Engineer: What is the target?

Analyst: It is a nucleoid-associated protein of the YbaB/EbfC family from Bacteroidota, possibly just one domain of it. The site is largely hydrophobic and spans helices near both ends of the chain and some neighbouring loops. All structures and binding effects here are computed, and none is measured.

Engineer: The target sequence is: MGFFDQMKQLTDMKQKMDEVKKKLDVLEINAENDWVKVTVNGNRRIKNISILKADDTVVLEGKIQAATNEALDKAETLLQTEFASVTKGMFPNMPF

The starting design, a 70-residue minibinder, is: SPPEPGGPTAIFKMMIMEILRRVLAKYRAEKKKSNDDDDDDDDDEEEDEDIEDILLYLLEIFLEVLEWLS

In silico complex, binder last:
């Protein structure tokens, strides 16, 4: 395998990963409970936190934490799925 | 938190390690050839530059993906 083939393989890998990253940047993932709605993107960035009901500060803090962690868990699963799909296509003989 | 076995970070590490191992093996083979043959030549220098370019590009991709997955 020569230099040109190796550079092309790396360039193709980078292009596919960039495409997945751009796709995930614009996807919205929501998690909601009765007090809070959190929106993140597929790259685990928080885009919005909406407080639907505000009362006891300690309860509100717990509701924010729960919705945020749920949204981030969903984003992590999506990222793992998309990344595994890209890498499997590049190395089809790998058990993933 | 630490990545799970078989997660995306582990798959990426395996992929990068295999590519790096292949590039390093090629570099070591070319360096051994250069030491054994002093009257050579533009091909050896060109291969060293090619390997360095591949390593720098691989490092760039690795750092970008680490930032992305972290």
């Amino acid at each position: 395998m020569g230099f040109f083939d190796q550079m092309k393989q790396l360039t193709d890998m980078k292009q596919k990963m960039d495409e997945v990253k751009k796709k995930l940047d614009v996807l919205e993932i929501n998690a909601e409970n009765d007090w809070v709605k959190v929106t993140v993107n597929g790259n685990r960035r928080i885009k919005n936190i909406s407080i639907l009901k505000a009362d006891d500060t300690v309860v509100l803090e717990g509701k924010i934490q729960a919705a945020t962690n749920e949204a981030l868990d969903k984003a992590e699963t999506l990222l793992q799925t998309e990344f595994a799909s890209v890498t499997k296509g590049m190395f089809p003989n790998m058990p993933f | 938190s630490p990545p799970e076995p078989g997660g995306p970070t582990a798959i990426f590490k395996m992929m990068i390690m295999e590519i790096l191992r292949r590039v390093l093996a090629k570099y070591r083979a070319e360096k051994k050839k250069s030491n054994d043959d002093d009257d050579d030549d533009d091909d050896d220098e060109e291969e060293d530059e090619d390997i360095e370019d591949i390593l720098l590009y691989l490092l760039e991709i690795f750092l970008e993906v680490l930032e992305w997955l972290s």

How do they meet?

Analyst: The binder's first helix lies against target residues such as M13, F83, F91 and F96. Its second follows the target's helix from F3 to K21 and ends near N43 and R44.

Engineer: The starting design is the current lead. What does W68->M, near the end of the binder's second helix, do?

Analyst: It is predicted to bind far more weakly. The tryptophan nestles among the target's M17, V20, K21, L79 and F83, hydrogen bonds to N43, and makes a backbone hydrogen bond with R44. With methionine, the binder has no reliable placement. Methionine is hydrophobic too, but lacks the broad ring and its NH donor, so shape and hydrogen bonding probably matter here.

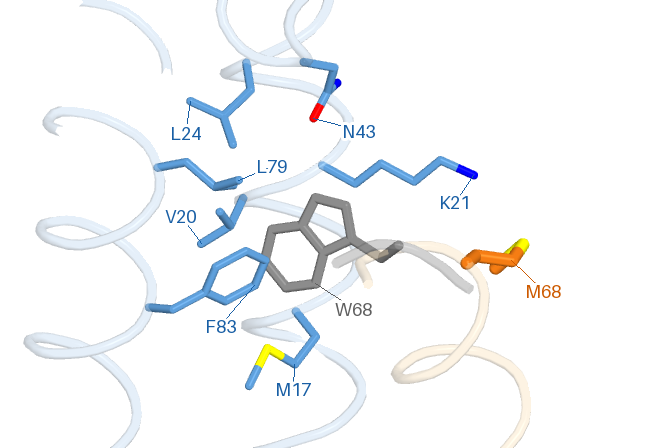
W68->M near the target's M17, V20, K21 and N43, with the old side chain gray, the new one orange and target residues blue. The close-ups each come from a single predicted structure, whose polar contacts are dashed; the text goes by what most predictions agree on, which may be fewer bonds.

Engineer: What about P8->E + I11->V + I19->V in the first helix, with L69->F in the second?

Analyst: This candidate comes out far behind in the prediction. In the current lead, P8 touches the target's Q80 and F83, I11 meets F96, I19 meets L10 and F91, and L69 lies against L79 and F83. The candidate's position is uncertain. Shorter side chains, a new charge and a bulkier ring could each disturb the fit, so none can be singled out.

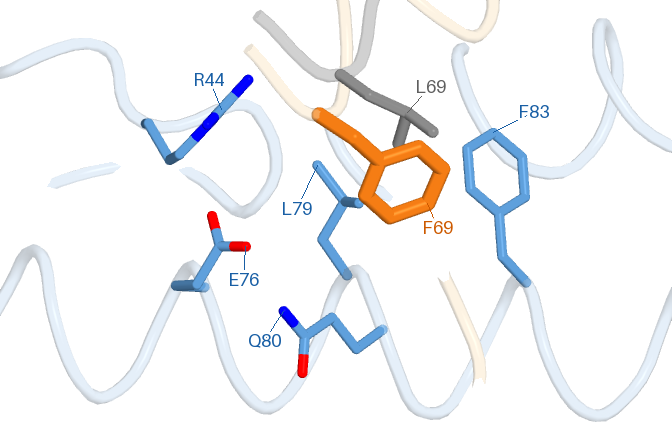
L69->F beside the target's R44, L79, Q80 and F83.

Engineer: And M15->L, in the first helix, with W68->M?

Analyst: The pair is predicted to impair binding severely. Binder M15 normally rests against the target's M13, T87 and F91, but no dependable arrangement emerges here. W68->M does similar damage alone, so we learn little about the leucine.

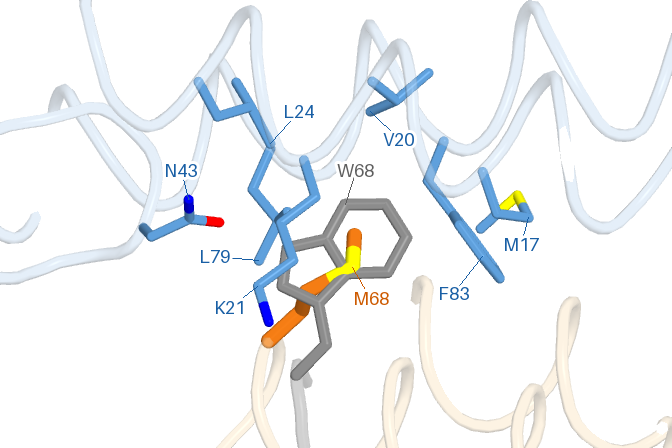
W68->M with the target's M17, V20, L79 and F83.

Engineer: How does I61->T + W68->M fare, with both in the second helix?

Analyst: It underperforms in silico. Binder I61 contacts the target's L10, M13 and K14, and threonine offers them a smaller, more polar surface. The setback is milder than with W68->M alone, but the complex remains unresolved, so no contact explains the difference.

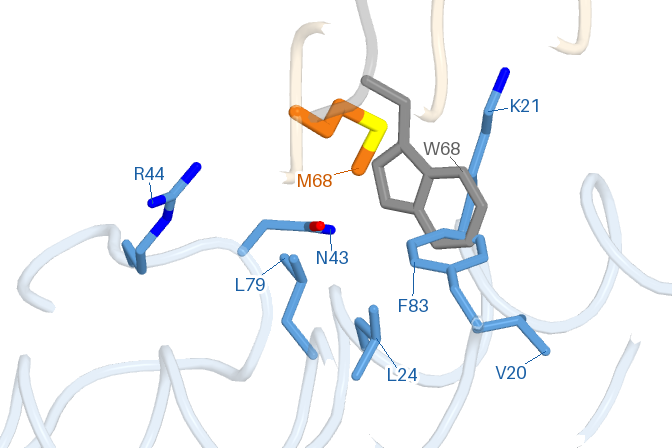
W68->M near the target's K21, N43 and R44.

Engineer: What about L58->V + W68->Q + L69->W + S70->Y, along the second helix and into the terminal loop?

Analyst: That is predicted to bind much more weakly. In the current lead, L58 touches the target's L10, while the backbone at 68, 69 and 70 hydrogen bonds with its R44. The candidate finds no clear seat. Glutamine can hydrogen bond but offers little hydrophobic surface, and the neighbouring aromatics apparently cannot stand in for W68, though their separate effects are unknown.

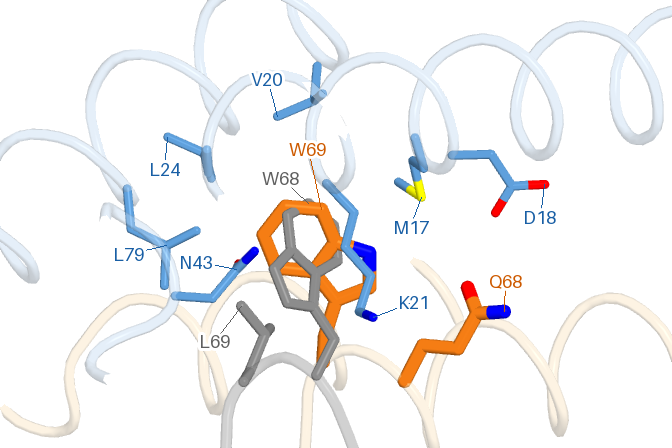
W68->Q + L69->W near the target's M17, K21, N43 and L79.

Engineer: And I11->Q + L20->G in the first helix, with W68->M + L69->I?

Analyst: The prediction puts it far behind, with no trustworthy geometry. Binder I11 had met the target's F96, and L69 its L79 and F83. Binder L20 has no lasting target contact, though glycine tends to destabilize helices. Losing the tryptophan could account for the result by itself.

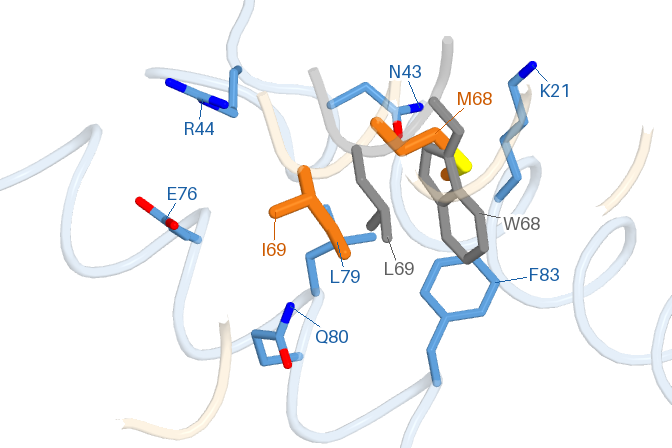
W68->M + L69->I beside the target's N43, R44, L79 and F83.

Engineer: What happens with R22->N, in the first helix, plus W68->M?

Analyst: Predicted binding is much weaker, and the binder's placement is unclear. Its R22 makes no consistent target contact in the current lead, so the missing tryptophan is the likelier cause.

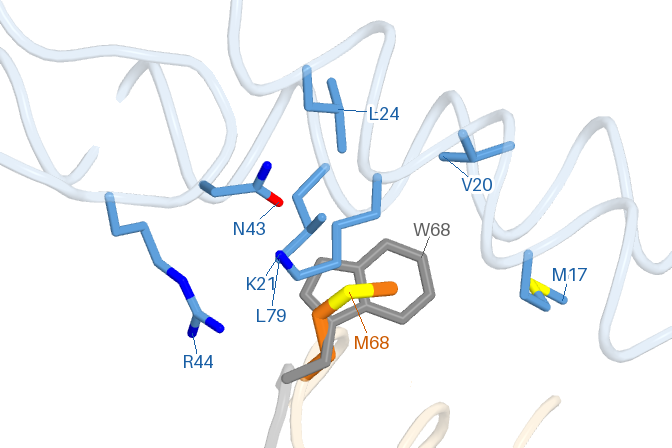
W68->M with the target's V20, L24, N43 and L79.

Engineer: And I54->A, earlier in the second helix, with W68->M?

Analyst: It underperforms badly in silico. Binder I54 lies against the target's F3, Q6 and M7, and alanine has less reach. With W68->M present and no credible complex to inspect, the alanine cannot be judged.

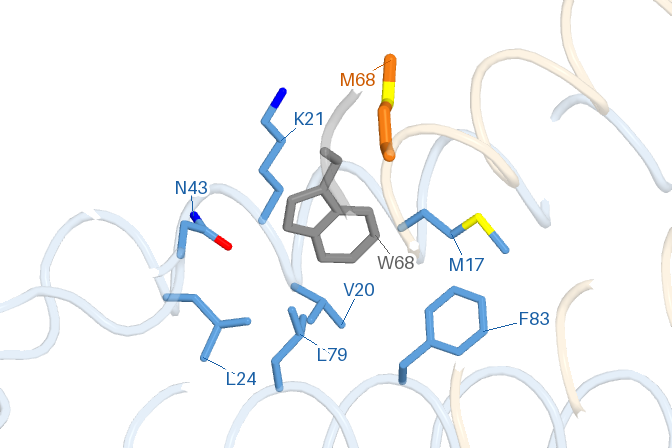
W68->M near the target's M17, K21 and F83, with the variant laid onto the earlier design's pose.

Engineer: What does K26->I do, further along the first helix?

Analyst: It is predicted to bind more tightly. The lysine only grazes the target's M1 and F3, whereas isoleucine settles against F3 and F96. A compact hydrophobic side chain plausibly suits those rings better than a flexible, charged one. Elsewhere, binder E18 gains the target's F91 and V65 gains M17, while I11 loses F96. This candidate becomes the current lead.

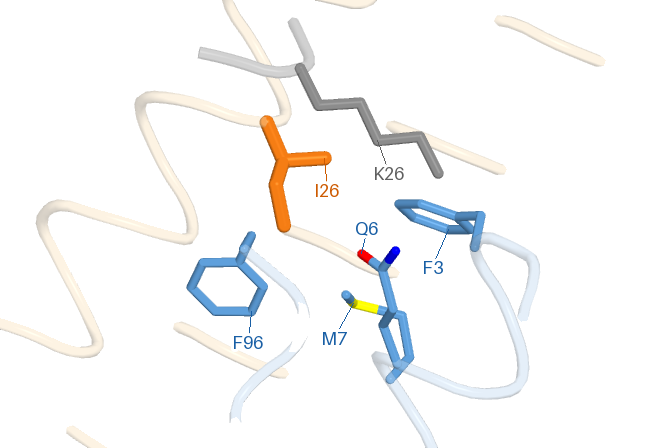
K26->I near the target's F3, Q6 and F96, with the old binder laid onto the new pose.

Engineer: Building on that, what about T9->A in the first helix plus F62->Y in the second?

Analyst: The pair comes out ahead in the prediction. Neither position holds a steady target contact before or after, so any effect seems indirect. Binder I11 regains the target's F96, F12 gains M13, and M14 gains P95, while F12, M15 and W68 lose F83. Alanine favors helices, which may help, but the contacts do not show which replacement matters. Both join the current lead.

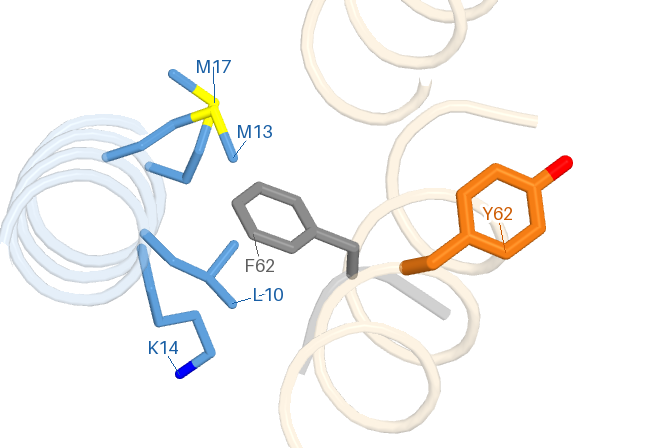
F62->Y with the target's L10, M13, K14 and M17.

Engineer: And I16->V + L69->I, one in each helix?

Analyst: They are predicted to impair binding. Binder I16 touches the target's M13, and the shorter valine loses that contact, as do binder F12 and M15. Position 69 meets the target's F83 with either side chain. Thinner coverage of M13 is a plausible cause, although neither replacement is isolated. The current lead stays.

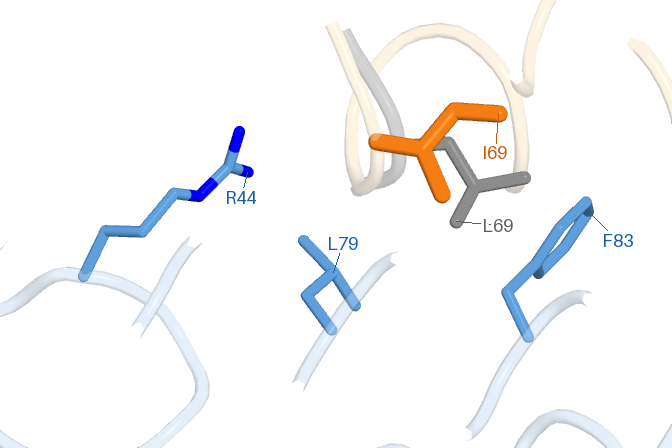
L69->I beside the target's R44, L79 and F83.

Engineer: What about I19->Q alone, in the first helix?

Analyst: It is predicted to bind far more weakly. The isoleucine sits among the target's L10, M13 and F91, while glutamine keeps no stable contact. Binder M14 also loses the target's M94 and P95. A polar amide seems poorly suited to this hydrophobic cluster.

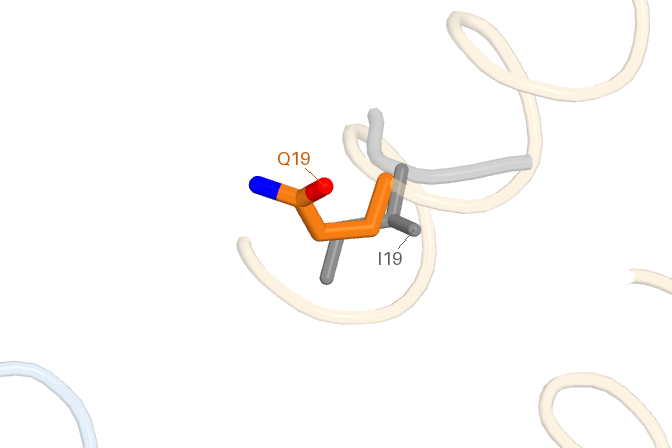
I19->Q, with the old binder laid onto the new pose and no target residue close enough to draw.

Engineer: And I19->Q together with Y57->I in the second helix?

Analyst: That comes out well behind in the prediction, by a large margin. The binder shifts, and its Q19 merely brushes the target's Q6 and F96. Binder I57 retains the tyrosine's contacts with the target's M7 and L10 and touches T11, but has no hydroxyl to preserve the hydrogen bond there. Since I19->Q is already costly, the price of that bond is unclear.

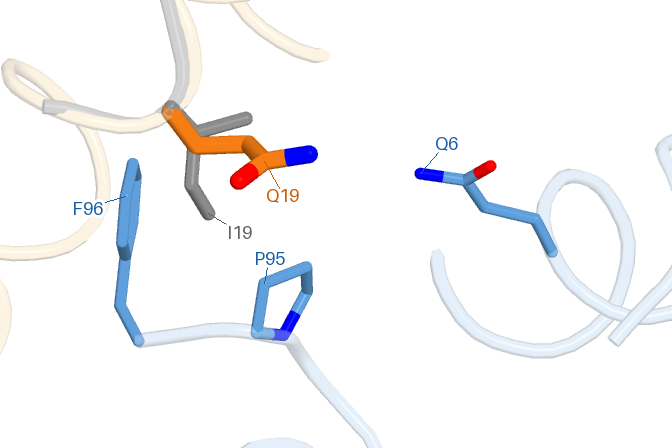
I19->Q near the target's Q6, P95 and F96, with the old binder laid onto the new pose.

Engineer: How about L58->M + W68->R, in the second helix?

Analyst: It underperforms sharply in silico, with no convincing bound position. The current lead has L58 against the target's L10, and W68 among its M17, V20, K21 and L79. Arginine can donate hydrogen bonds, but would bring positive charge near the target's K21 and R44. Like methionine and glutamine, it lacks the large aromatic ring, probably the shared problem, although L58->M may contribute.

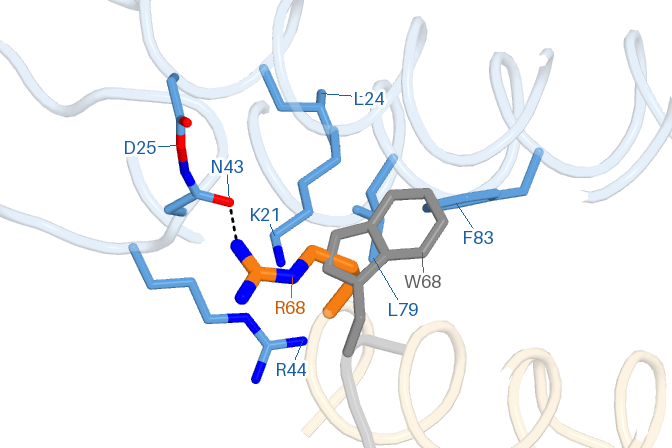
W68->R near the target's K21, D25, N43 and R44.

Engineer: What about G7->T, in the loop before the first helix, with D50->R + I54->A + E64->D in the second?

Analyst: This set is predicted to improve binding. Binder position 7 has no regular target contact either way, and R50 touches the target's F3 as the aspartate did. Binder A54 keeps the target's M7 and trades Q6 for F3. Binder D64 preserves the salt bridge to the target's K14 and now also rests against it, though it remains near the like-charged D18. Binder V65 gains K14 too. The shorter side chains may allow a closer fit, but no replacement earns individual credit. All four enter the current lead.

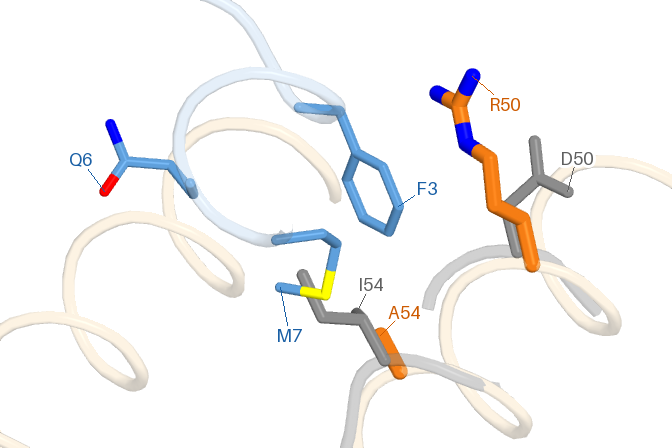
I54->A + D50->R beside the target's F3, Q6 and M7.

Engineer: What does I19->Q do in this background?

Analyst: It is predicted to bind much more weakly. Here the isoleucine contacts the target's L10 and F91. Glutamine touches L10 and M13 and hydrogen bonds to Q6, but loses F91, as do binder E18 and R22. The new bond apparently cannot make up for the lost hydrophobic fit, so I19 stays.

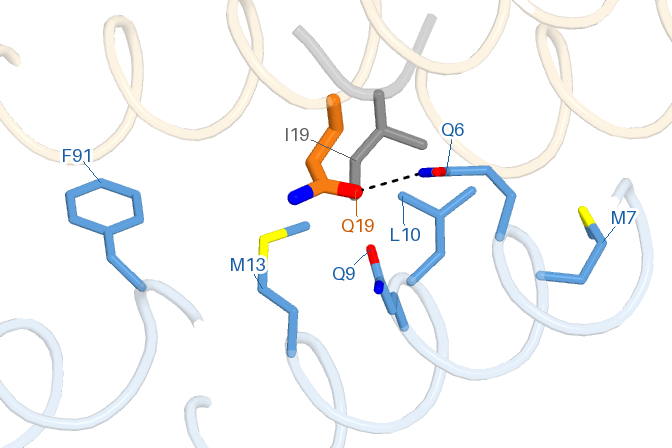
I19->Q among the target's Q6, L10, M13 and F91.

Engineer: Which design is best overall?

Analyst: The current lead, carrying G7->T + T9->A + K26->I + D50->R + I54->A + F62->Y + E64->D. It is predicted to bind far more tightly than the start, with a confidently modelled interface.

Its sequence is: SPPEPGTPAAIFKMMIMEILRRVLAIYRAEKKKSNDDDDDDDDDEEEDERIEDALLYLLEIYLDVLEWLS

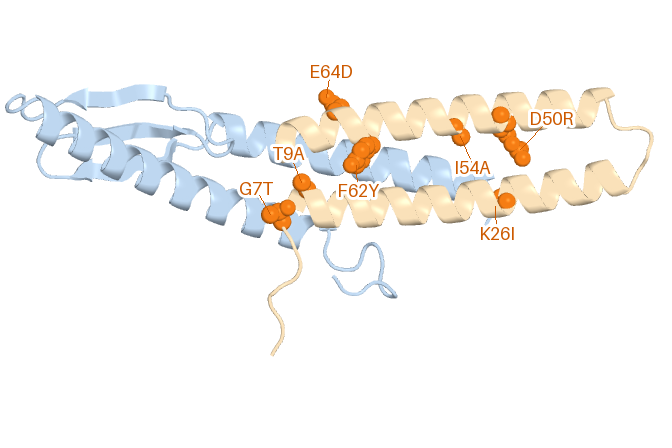
The whole final complex, with the target pale blue, the binder pale orange and side chains that differ from the start as orange spheres.

Engineer: So what does this target want from a binder?

Analyst: The predictions favor tryptophan at binder position 68, against the target's M17, V20, K21 and L79 and hydrogen bonded to N43. They favor isoleucine at 19, beside the target's L10 and F91, and at 26, beside its F3. Single replacements support each of these.

With less direct evidence, they favor hydrophobic side chains at binder positions 11, 12, 15 and 16 to cover the target's M13, F83, F91 and F96, and at 58, 61, 65 and 69 for its L10, M17 and F83. The best design also has tyrosine at 57 bonding to the target's T11, an acid at 64 pairing with its K14, and room for alanine at 54.

The predictions argue against giving up the ring at 68 or putting polar glutamine at 19, even where it finds a hydrogen bond.